# Mutating a nanobody against an archaeal BlaI/MecI/CopY family regulator

A surface that mixes acidic and basic side chains is awkward to bind, because a charge placed to attract one residue may repel its neighbour. The site considered here, on an archaeal transcriptional regulator of the BlaI/MecI/CopY family, spread such charges across loops, strands and a helix, alongside a few nonpolar groups. None of the nanobodies was made or assayed, so all structures and binding effects are predictions.

Target sequence: MFKNIGPLEREVLEILWSKKEATAREICTALEERGNRKAYSTIRTIMNRLVKKKVVSQRPDDNNRIYIYAPIYTKRELEKKIVHNLFGELLKRFEQSTISYLAEELSDNEEEIEKIKQKLAEMKNNV

Starting nanobody: EVQLVESGGGVVQPGGSLRLSCVASRISYRLYAMAWYRQTPGNQRDWLATISISGETMYADSVKGRFTVSRDNAKNTVYLQMNSLRPEDTALYYCRDLYYNYWGQGTLVTVSS

Co-folded model of the target and the binder:
């Protein structure tokens, strides 16, 4: 499984990036307004998963009655992290095919292809 | 345990400026995505600003244009520059590390005429 973030989790993150901070109730309401109504218990389960994945933070409100959630990464940062992880998995499982495919898709020039292959191989060592 | 330590609070006249700092109690702990909050007595903590680990910033509408969050990774420090201060900015100011949920004890800012 190459994906870290499921479809509903991604939709919740979009809401959090817009709101900056939100309760699970506020997220539930925002999903309804977007036409994707979910049970509150489902949203709590999703929030717990995102907190466990360390992409969302949670804090109690000052009365310790509810949790307030905030994104730990910006959208750009999280997308870069996801791409990095997925590409690393491709390199681990299908190294030669991955490197050859990408290098040959990016250039028709043999010297450029070999430079790209070397750079891609170096990226495996950085994962 | 890691504690965050805020500093730079004090008394300032309306229109004045202050710069708050936030550091970790342990030198080995690297600050992550960080946020600033403030709290007045009897009220919930209000989120003011966040700075991501890559330096991207977000602000609450109430402080946008007057407050600037920044970071100096070499000093492992996050700052809140507060300009054009108003009496309603009087509060206890906290920093928070979003990854581990560490908080500081707060630093008091008083804006009085």
């Amino acid at each position: 499984m190459f994906k870290n973030i499921g479809p509903l989790e991604r939709e919740v993150l979009e809401i959090l990036w817009s709101k900056k901070e939100a309760t699970a109730r506020e997220i539930c309401t925002a999903l309804e307004e977007r036409g994707n109504r979910k049970a509150y218990s489902t949203i709590r389960t999703i929030m717990n998963r995102l907190v466990k994945k360390k992409v969302v933070s949670q804090r109690p409100d000052d009365n310790n009655r509810i949790y307030i959630y905030a994104p730990i990464y910006t959208k750009r940062e999280l997308e870069k992290k996801i791409v990095h992880n997925l590409f690393g998995e491709l390199l681990k499982r299908f190294e030669q095919s991955t490197i050859s495919y990408l290098a040959e898709e990016l250039s028709d020039n043999e010297e450029e292809i070999e430079k790209i292959k070397q750079k891609l191989a170096e990226m495996k060592n950085n994962v | 345990e890691v504690q965050l330590v805020e500093s730079g609070g004090g008394v300032v006249q309306p229109g004045g400026s202050l710069r708050l700092s936030c550091v970790a109690s342990r030198i080995s702990y690297r600050l992550y995505a960080m946020a600033w909050y403030r709290q007045t007595p009897g009220n919930q903590r209000d989120w003011l600003a966040t700075i991501s680990i890559s330096g991207e910033t977000m602000y609450a509408d109430s402080v946008k244009g007057r407050f600037t969050v920044s970071r100096d990774n070499a000093k492992n420090t996050v700052y809140l520059q507060m300009n054009s201060l108003r009496p309603e900015d009087t509060a206890l100011y906290y920093c928070r590390d979003l990854y581990y949920n560490y908080w500081g004890q707060g630093t008091l800012v008083t804006v009085s005429s």

Residues were numbered sequentially along each chain, without an antibody numbering scheme. Each mutant was built from and compared with the reference, the best design up to that point. All mutations were in the nanobody, and target residues are identified as such.

## 1. Ser54→Glu

Ser54, in CDR2, lay against target Glu77 and hydrogen-bonded to it through both backbone and side chain. With glutamate here, computed binding went down sharply. No reliable binding mode emerged, probably because a small hydrogen-bond donor had given way to a carboxylate facing another carboxylate.

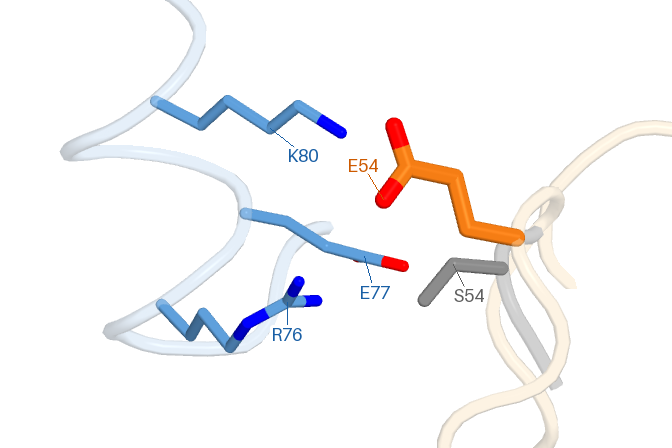
Ser54→Glu near target Arg76, Glu77 and Lys80, with the old side chain gray, the new one orange and target residues blue. In every panel, a dashed line is a polar contact in that particular model; the discussion ignores those that don't recur across predictions.

## 2. Tyr32→Leu, Glu56→Ser and Arg96→Tyr

Tyr32, in CDR1, contacted target Ile72 and hydrogen-bonded to target Tyr73. Glu56, in CDR2, bonded to target Thr74 and Arg76, while Arg96, in CDR3, bonded to target Glu21 and Ser57. The mutant was predicted to bind far worse and could not be placed with confidence. Polar interactions had been removed from all three loops at once, so no single mutation could be blamed.

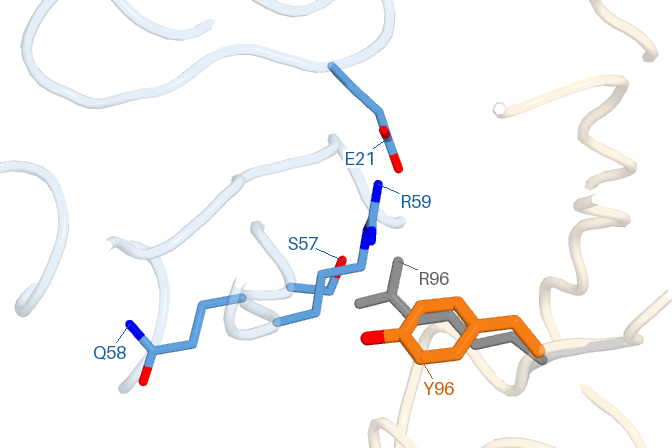
Arg96→Tyr overlaid on the reference pose, with target Glu21, Ser57 and Arg59.

## 3. Ile53→Pro, Glu56→Tyr and Tyr99→Leu

Ile53, in CDR2, only grazed target Glu77, and Glu56 formed a salt bridge with target Arg76. Tyr99, in CDR3, rested on target Lys54 and made a backbone hydrogen bond to it. Together the mutations were predicted to be severely damaging. The pose became uncertain; proline may have distorted CDR2, although the lost charge or aromatic ring could equally have mattered.

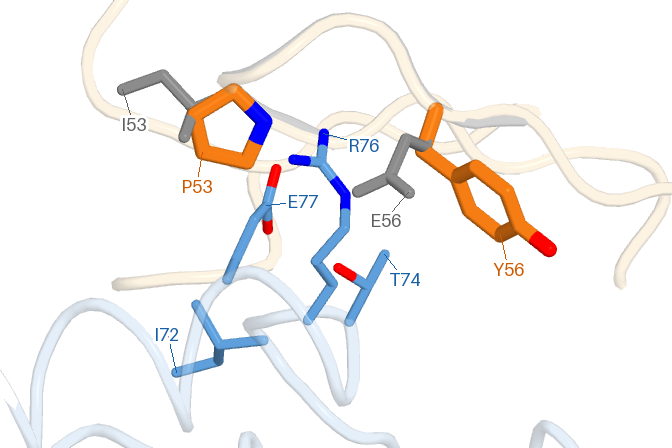
Glu56→Tyr and Ile53→Pro overlaid on the reference pose, near target Thr74, Arg76 and Glu77.

## 4. Ile53→Ser, Ser54→Thr and Glu56→Tyr

These CDR2 positions faced target Thr74, Arg76 and Glu77, with Ser54 and Glu56 supplying the hydrogen bonds. By the model, this mutant was much less likely to bind, and its position on the target was unresolved. Threonine retained a hydroxyl, but its extra methyl group or either neighbouring mutation may have upset the fit.

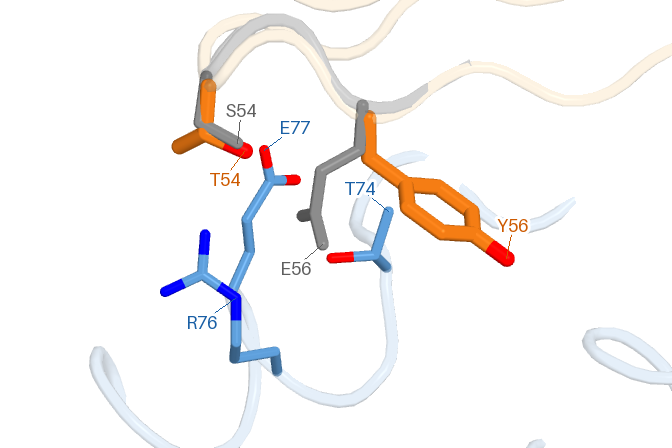
Glu56→Tyr and Ser54→Thr overlaid on the reference pose, beside target Thr74, Arg76 and Glu77.

## 5. Ser52→Arg

Ser52, in CDR2, donated a hydrogen bond to target Glu77. Arginine was predicted to diminish binding greatly, and no dependable complex was obtained. Although its charge complemented the glutamate, its long side chain probably could not be accommodated where serine had reached that partner at short range.

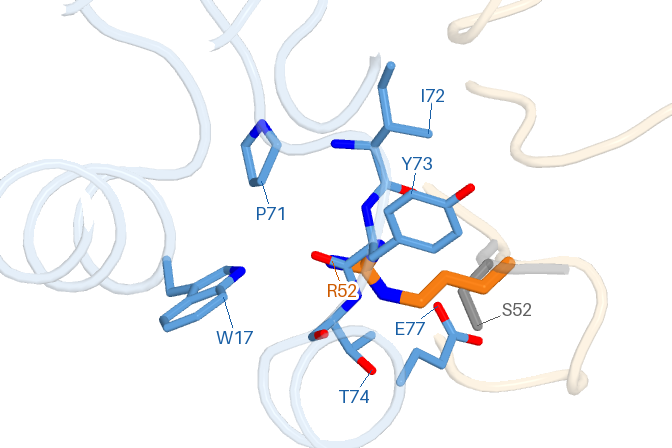
Ser52→Arg overlaid on the reference pose, among target Ile72, Tyr73, Thr74 and Glu77.

## 6. Ile53→Tyr

Ile53 made only marginal contact with target Glu77. Computed binding fell steeply with tyrosine, leaving no well-defined pose. So faint a contact did not explain the loss, but a large ring may have disturbed the loop that presented Ser52 and Ser54.

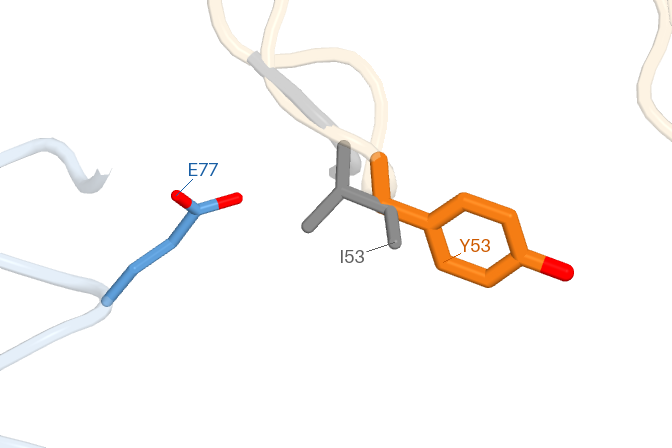
Ile53→Tyr beside target Glu77.

## 7. Ser54→Arg, Arg96→Leu and Tyr99→Val

Ser54 held target Glu77, Arg96 paired with target Glu21, and Tyr99 lay on target Lys54. The combination was predicted to bind much worse. With no credible pose, the effects could not be separated, though offering arginine to the target's acidic residue had evidently not been enough to sustain the interface.

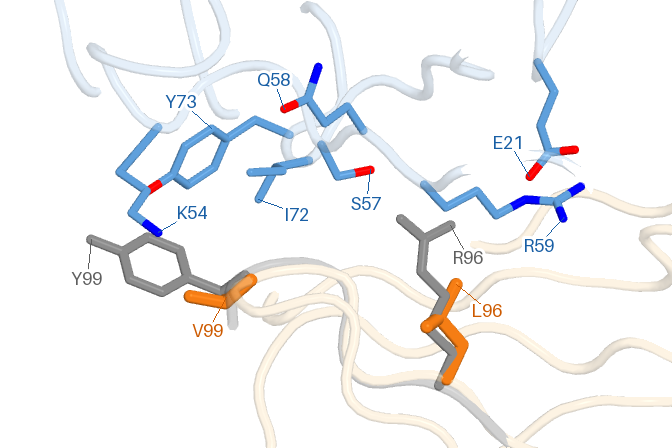
Tyr99→Val and Arg96→Leu overlaid on the reference pose, with target Glu21, Lys54, Arg59 and Ile72.

## 8. Leu98→Ala

Leu98, in CDR3, lightly brushed target Ser57, Pro71 and Ile72. Shortening it to alanine was predicted to be highly damaging, and the model no longer settled on a pose. The leucine may have filled nonpolar space or supported CDR3 more than its slight contacts suggested.

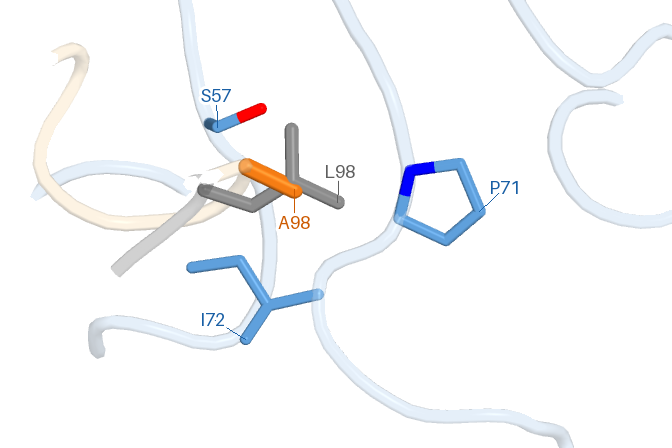
Leu98→Ala overlaid on the reference pose, near target Ser57, Pro71 and Ile72.

## 9. Glu56→Trp

Glu56 hydrogen-bonded to target Thr74 and formed a salt bridge with target Arg76, but also sat near the like charge of target Glu77. Tryptophan sent computed binding down by a wide margin. Its ring lay against Thr74 and Arg76 without bonding to either, and nanobody Tyr32 lost its contacts with target Ile72 and Tyr73. Packing and relief of repulsion apparently could not make up for the lost polar interactions.

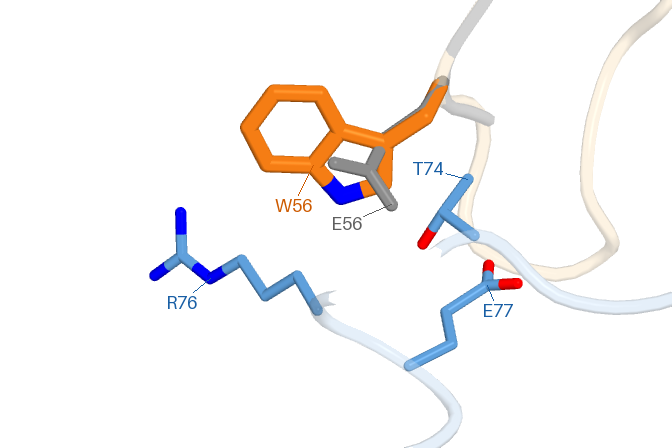
Glu56→Trp with target Thr74, Arg76 and Glu77.

## 10. Tyr99→Trp

Tyr99 engaged target Lys54 through packing and a backbone hydrogen bond. The tryptophan mutant was far less likely to bind, according to the model, and lacked a trustworthy pose. Because the swap kept both the backbone and an aromatic ring, the bulkier shape or missing hydroxyl was the likely cause.

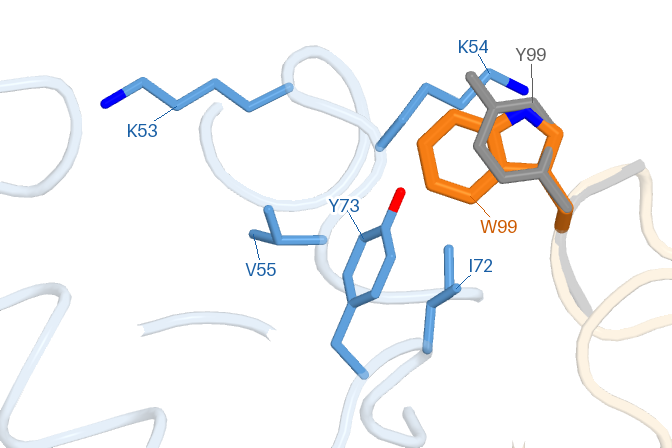
Tyr99→Trp overlaid on the reference pose, near target Lys54, Ile72 and Tyr73.

## 11. Ile53→Leu, Glu56→Tyr and Tyr99→Arg

Ile53 skimmed target Glu77, Glu56 bonded to target Thr74 and Arg76, and Tyr99 leaned on target Lys54. These mutations were predicted to diminish binding drastically, with no convincing placement. Arginine may have been repelled by the lysine. Glu56→Tyr had also accompanied the losses in mutants 3 and 4, but had not been examined alone.

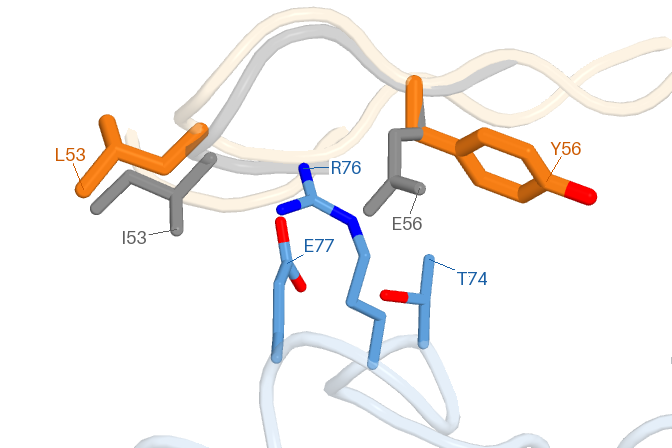
Glu56→Tyr and Ile53→Leu overlaid on the reference pose, beside target Thr74, Arg76 and Glu77.

## 12. Arg96→Tyr

Arg96 made a salt bridge with target Glu21 and a hydrogen bond to target Ser57, while pressing against the similarly charged target Arg59. Tyrosine was predicted to boost binding, and this mutant became the reference.

The ring packed against Arg59 and made neither polar bond. Elsewhere, nanobody Arg45 gained packing with target Asp62, Tyr37 stopped packing against target Glu21, and Asn101 lost its bond to the backbone of target Gln58. Replacing a repulsive pairing with an aromatic face probably outweighed these losses. The result also suggested that the trouble in mutant 2 had involved its other mutations.

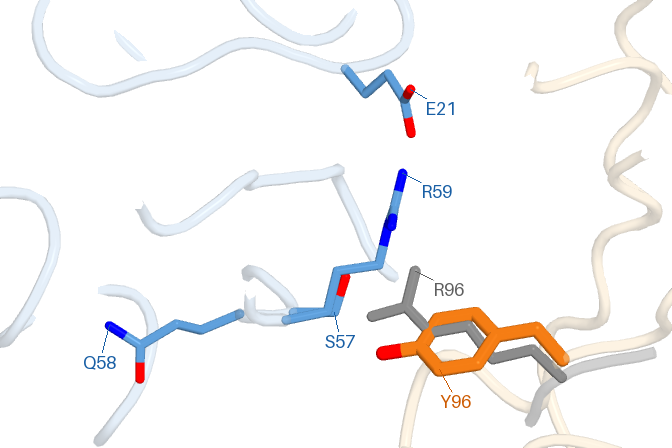
Arg96→Tyr with target Glu21, Ser57, Gln58 and Arg59.

## 13. Tyr96→Trp

The new Tyr96 contacted only target Arg59. With tryptophan, computed binding went down, so tyrosine was retained. The larger ring reached target Ser57 as well as Arg59; the added contact did not explain the decline, which may have reflected a poorer fit.

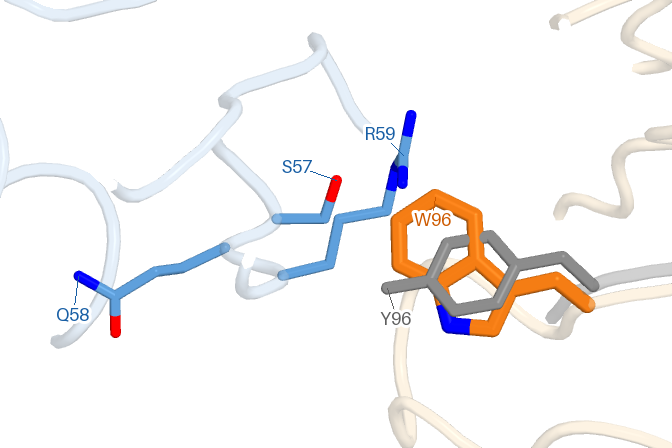
Tyr96→Trp near target Ser57, Gln58 and Arg59.

## 14. Met58→Asp

Met58, in CDR2, lay along target Lys20. Aspartate was predicted to be advantageous and was carried into the reference. It kept that contact and added a salt bridge, the likely source of the gain, since methionine had left the lysine's charge unanswered. Nanobody Ile53 also came to rest on target Tyr73, while Tyr32 lost its hydrogen bond and packing with target Tyr73 and its contact with target Ile72.

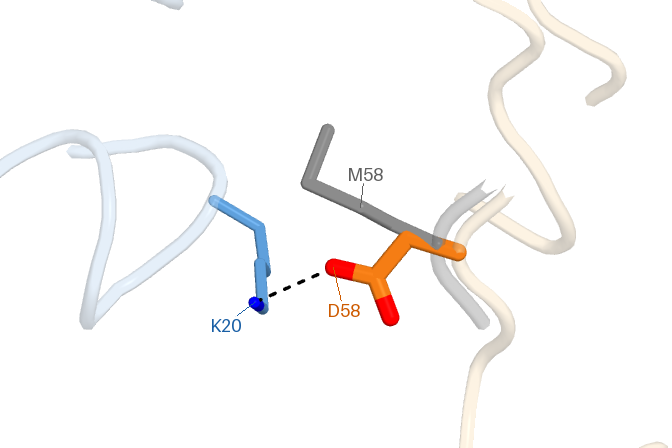
Met58→Asp beside target Lys20.

## 15. Ser52→Ile

Ser52 still hydrogen-bonded to target Glu77. The isoleucine mutant was predicted to bind far worse, and its pose was indeterminate. A branched hydrocarbon could offer no replacement hydrogen bond and may have crowded this polar patch.

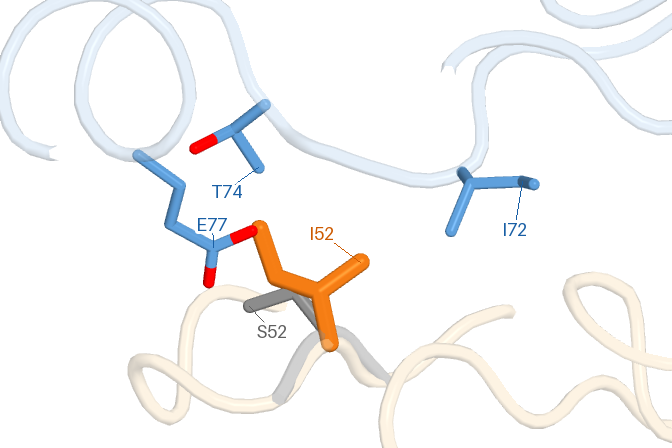
Ser52→Ile overlaid on the reference pose, near target Ile72, Thr74 and Glu77.

## 16. Tyr29→Lys, Tyr32→Ile and Ser52→His

In CDR1, Tyr29 had no persistent target contact and Tyr32 now scarcely reached target Tyr73; Ser52 bonded to target Glu77. Computed binding went up, and all three mutations entered the reference.

His52 hydrogen-bonded to the backbone of target Ile72 and lay against target Thr74. Ile32 packed against target Tyr73, while Lys29 formed no lasting contact. Nanobody Ala33 also met target Ile72, and Tyr37 gained a hydrogen bond to target Arg59. Histidine's compact, polar ring may have found a partner unavailable to arginine or isoleucine, but its contribution was not isolated.

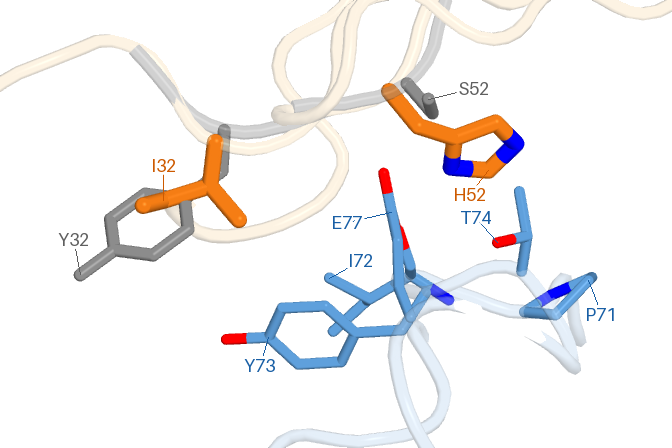
Ser52→His and Tyr32→Ile with target Ile72, Tyr73, Thr74 and Glu77.

## 17. Ile53→Val

Ile53 now packed against target Tyr73 and made a backbone hydrogen bond to target Glu77. Valine was predicted to be tolerated, with essentially no change, and the reference kept isoleucine. Valine preserved both interactions and also packed against Glu77, presumably because its similar branching maintained the loop's shape.

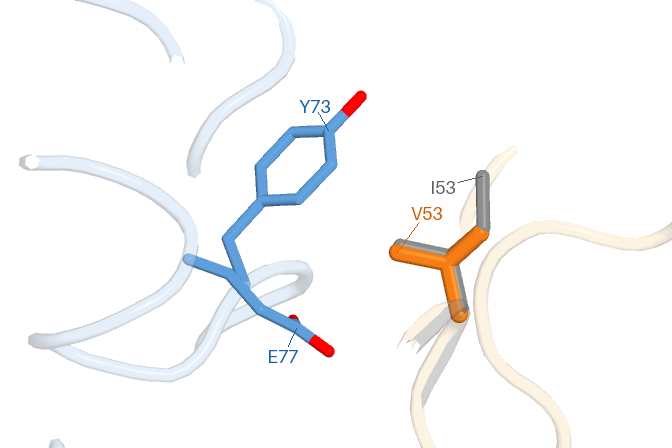
Ile53→Val near target Tyr73 and Glu77.

## The resulting design

Mutant 16 was the best overall, carrying Tyr29→Lys, Tyr32→Ile, Ser52→His, Met58→Asp and Arg96→Tyr. It was predicted to bind far better than the starting nanobody, with a confidently modelled interface.

Final nanobody: EVQLVESGGGVVQPGGSLRLSCVASRISKRLIAMAWYRQTPGNQRDWLATIHISGETDYADSVKGRFTVSRDNAKNTVYLQMNSLRPEDTALYYCYDLYYNYWGQGTLVTVSS

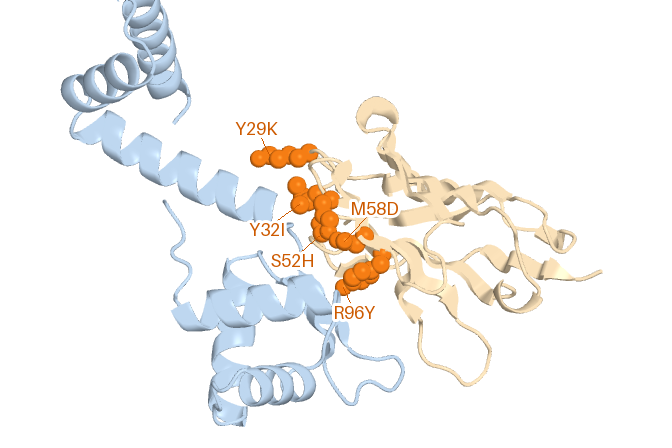
The final complex, with the target pale blue, the nanobody pale orange and side chains differing from the start shown as orange spheres.

## What the target asked of a binder

In CDR2, the predictions favored Ser54 against target Glu77, a compact branched residue at 53, and an acid at 58 opposite target Lys20. Position 52 appeared to need a modestly sized hydrogen-bonding group: serine, or histidine alongside the CDR1 mutations. Glu56 was best retained, and still bonded to target Thr74 in the final model, although its salt bridge to target Arg76 was absent.

In CDR3, they favored tyrosine at 96 against target Arg59, leucine at 98 against target Ser57 and Ile72, and tyrosine at 99 against target Lys54. Ile32 and Ala33 of CDR1 covered target Tyr73 and Ile72. Framework residues, never varied, completed the interface: Gln39, Gln44 and Arg45 held target Asp62, while Tyr37, Trp47 and Trp103 between them met target Lys20, Glu21 and Arg59.

The predictions disfavored an acid at 54, arginine or isoleucine at 52, tyrosine at 53, alanine at 98, and tryptophan at 56, 96 or 99. Matching the neighbouring charges while keeping a close fit appeared to serve this site better than adding bulk.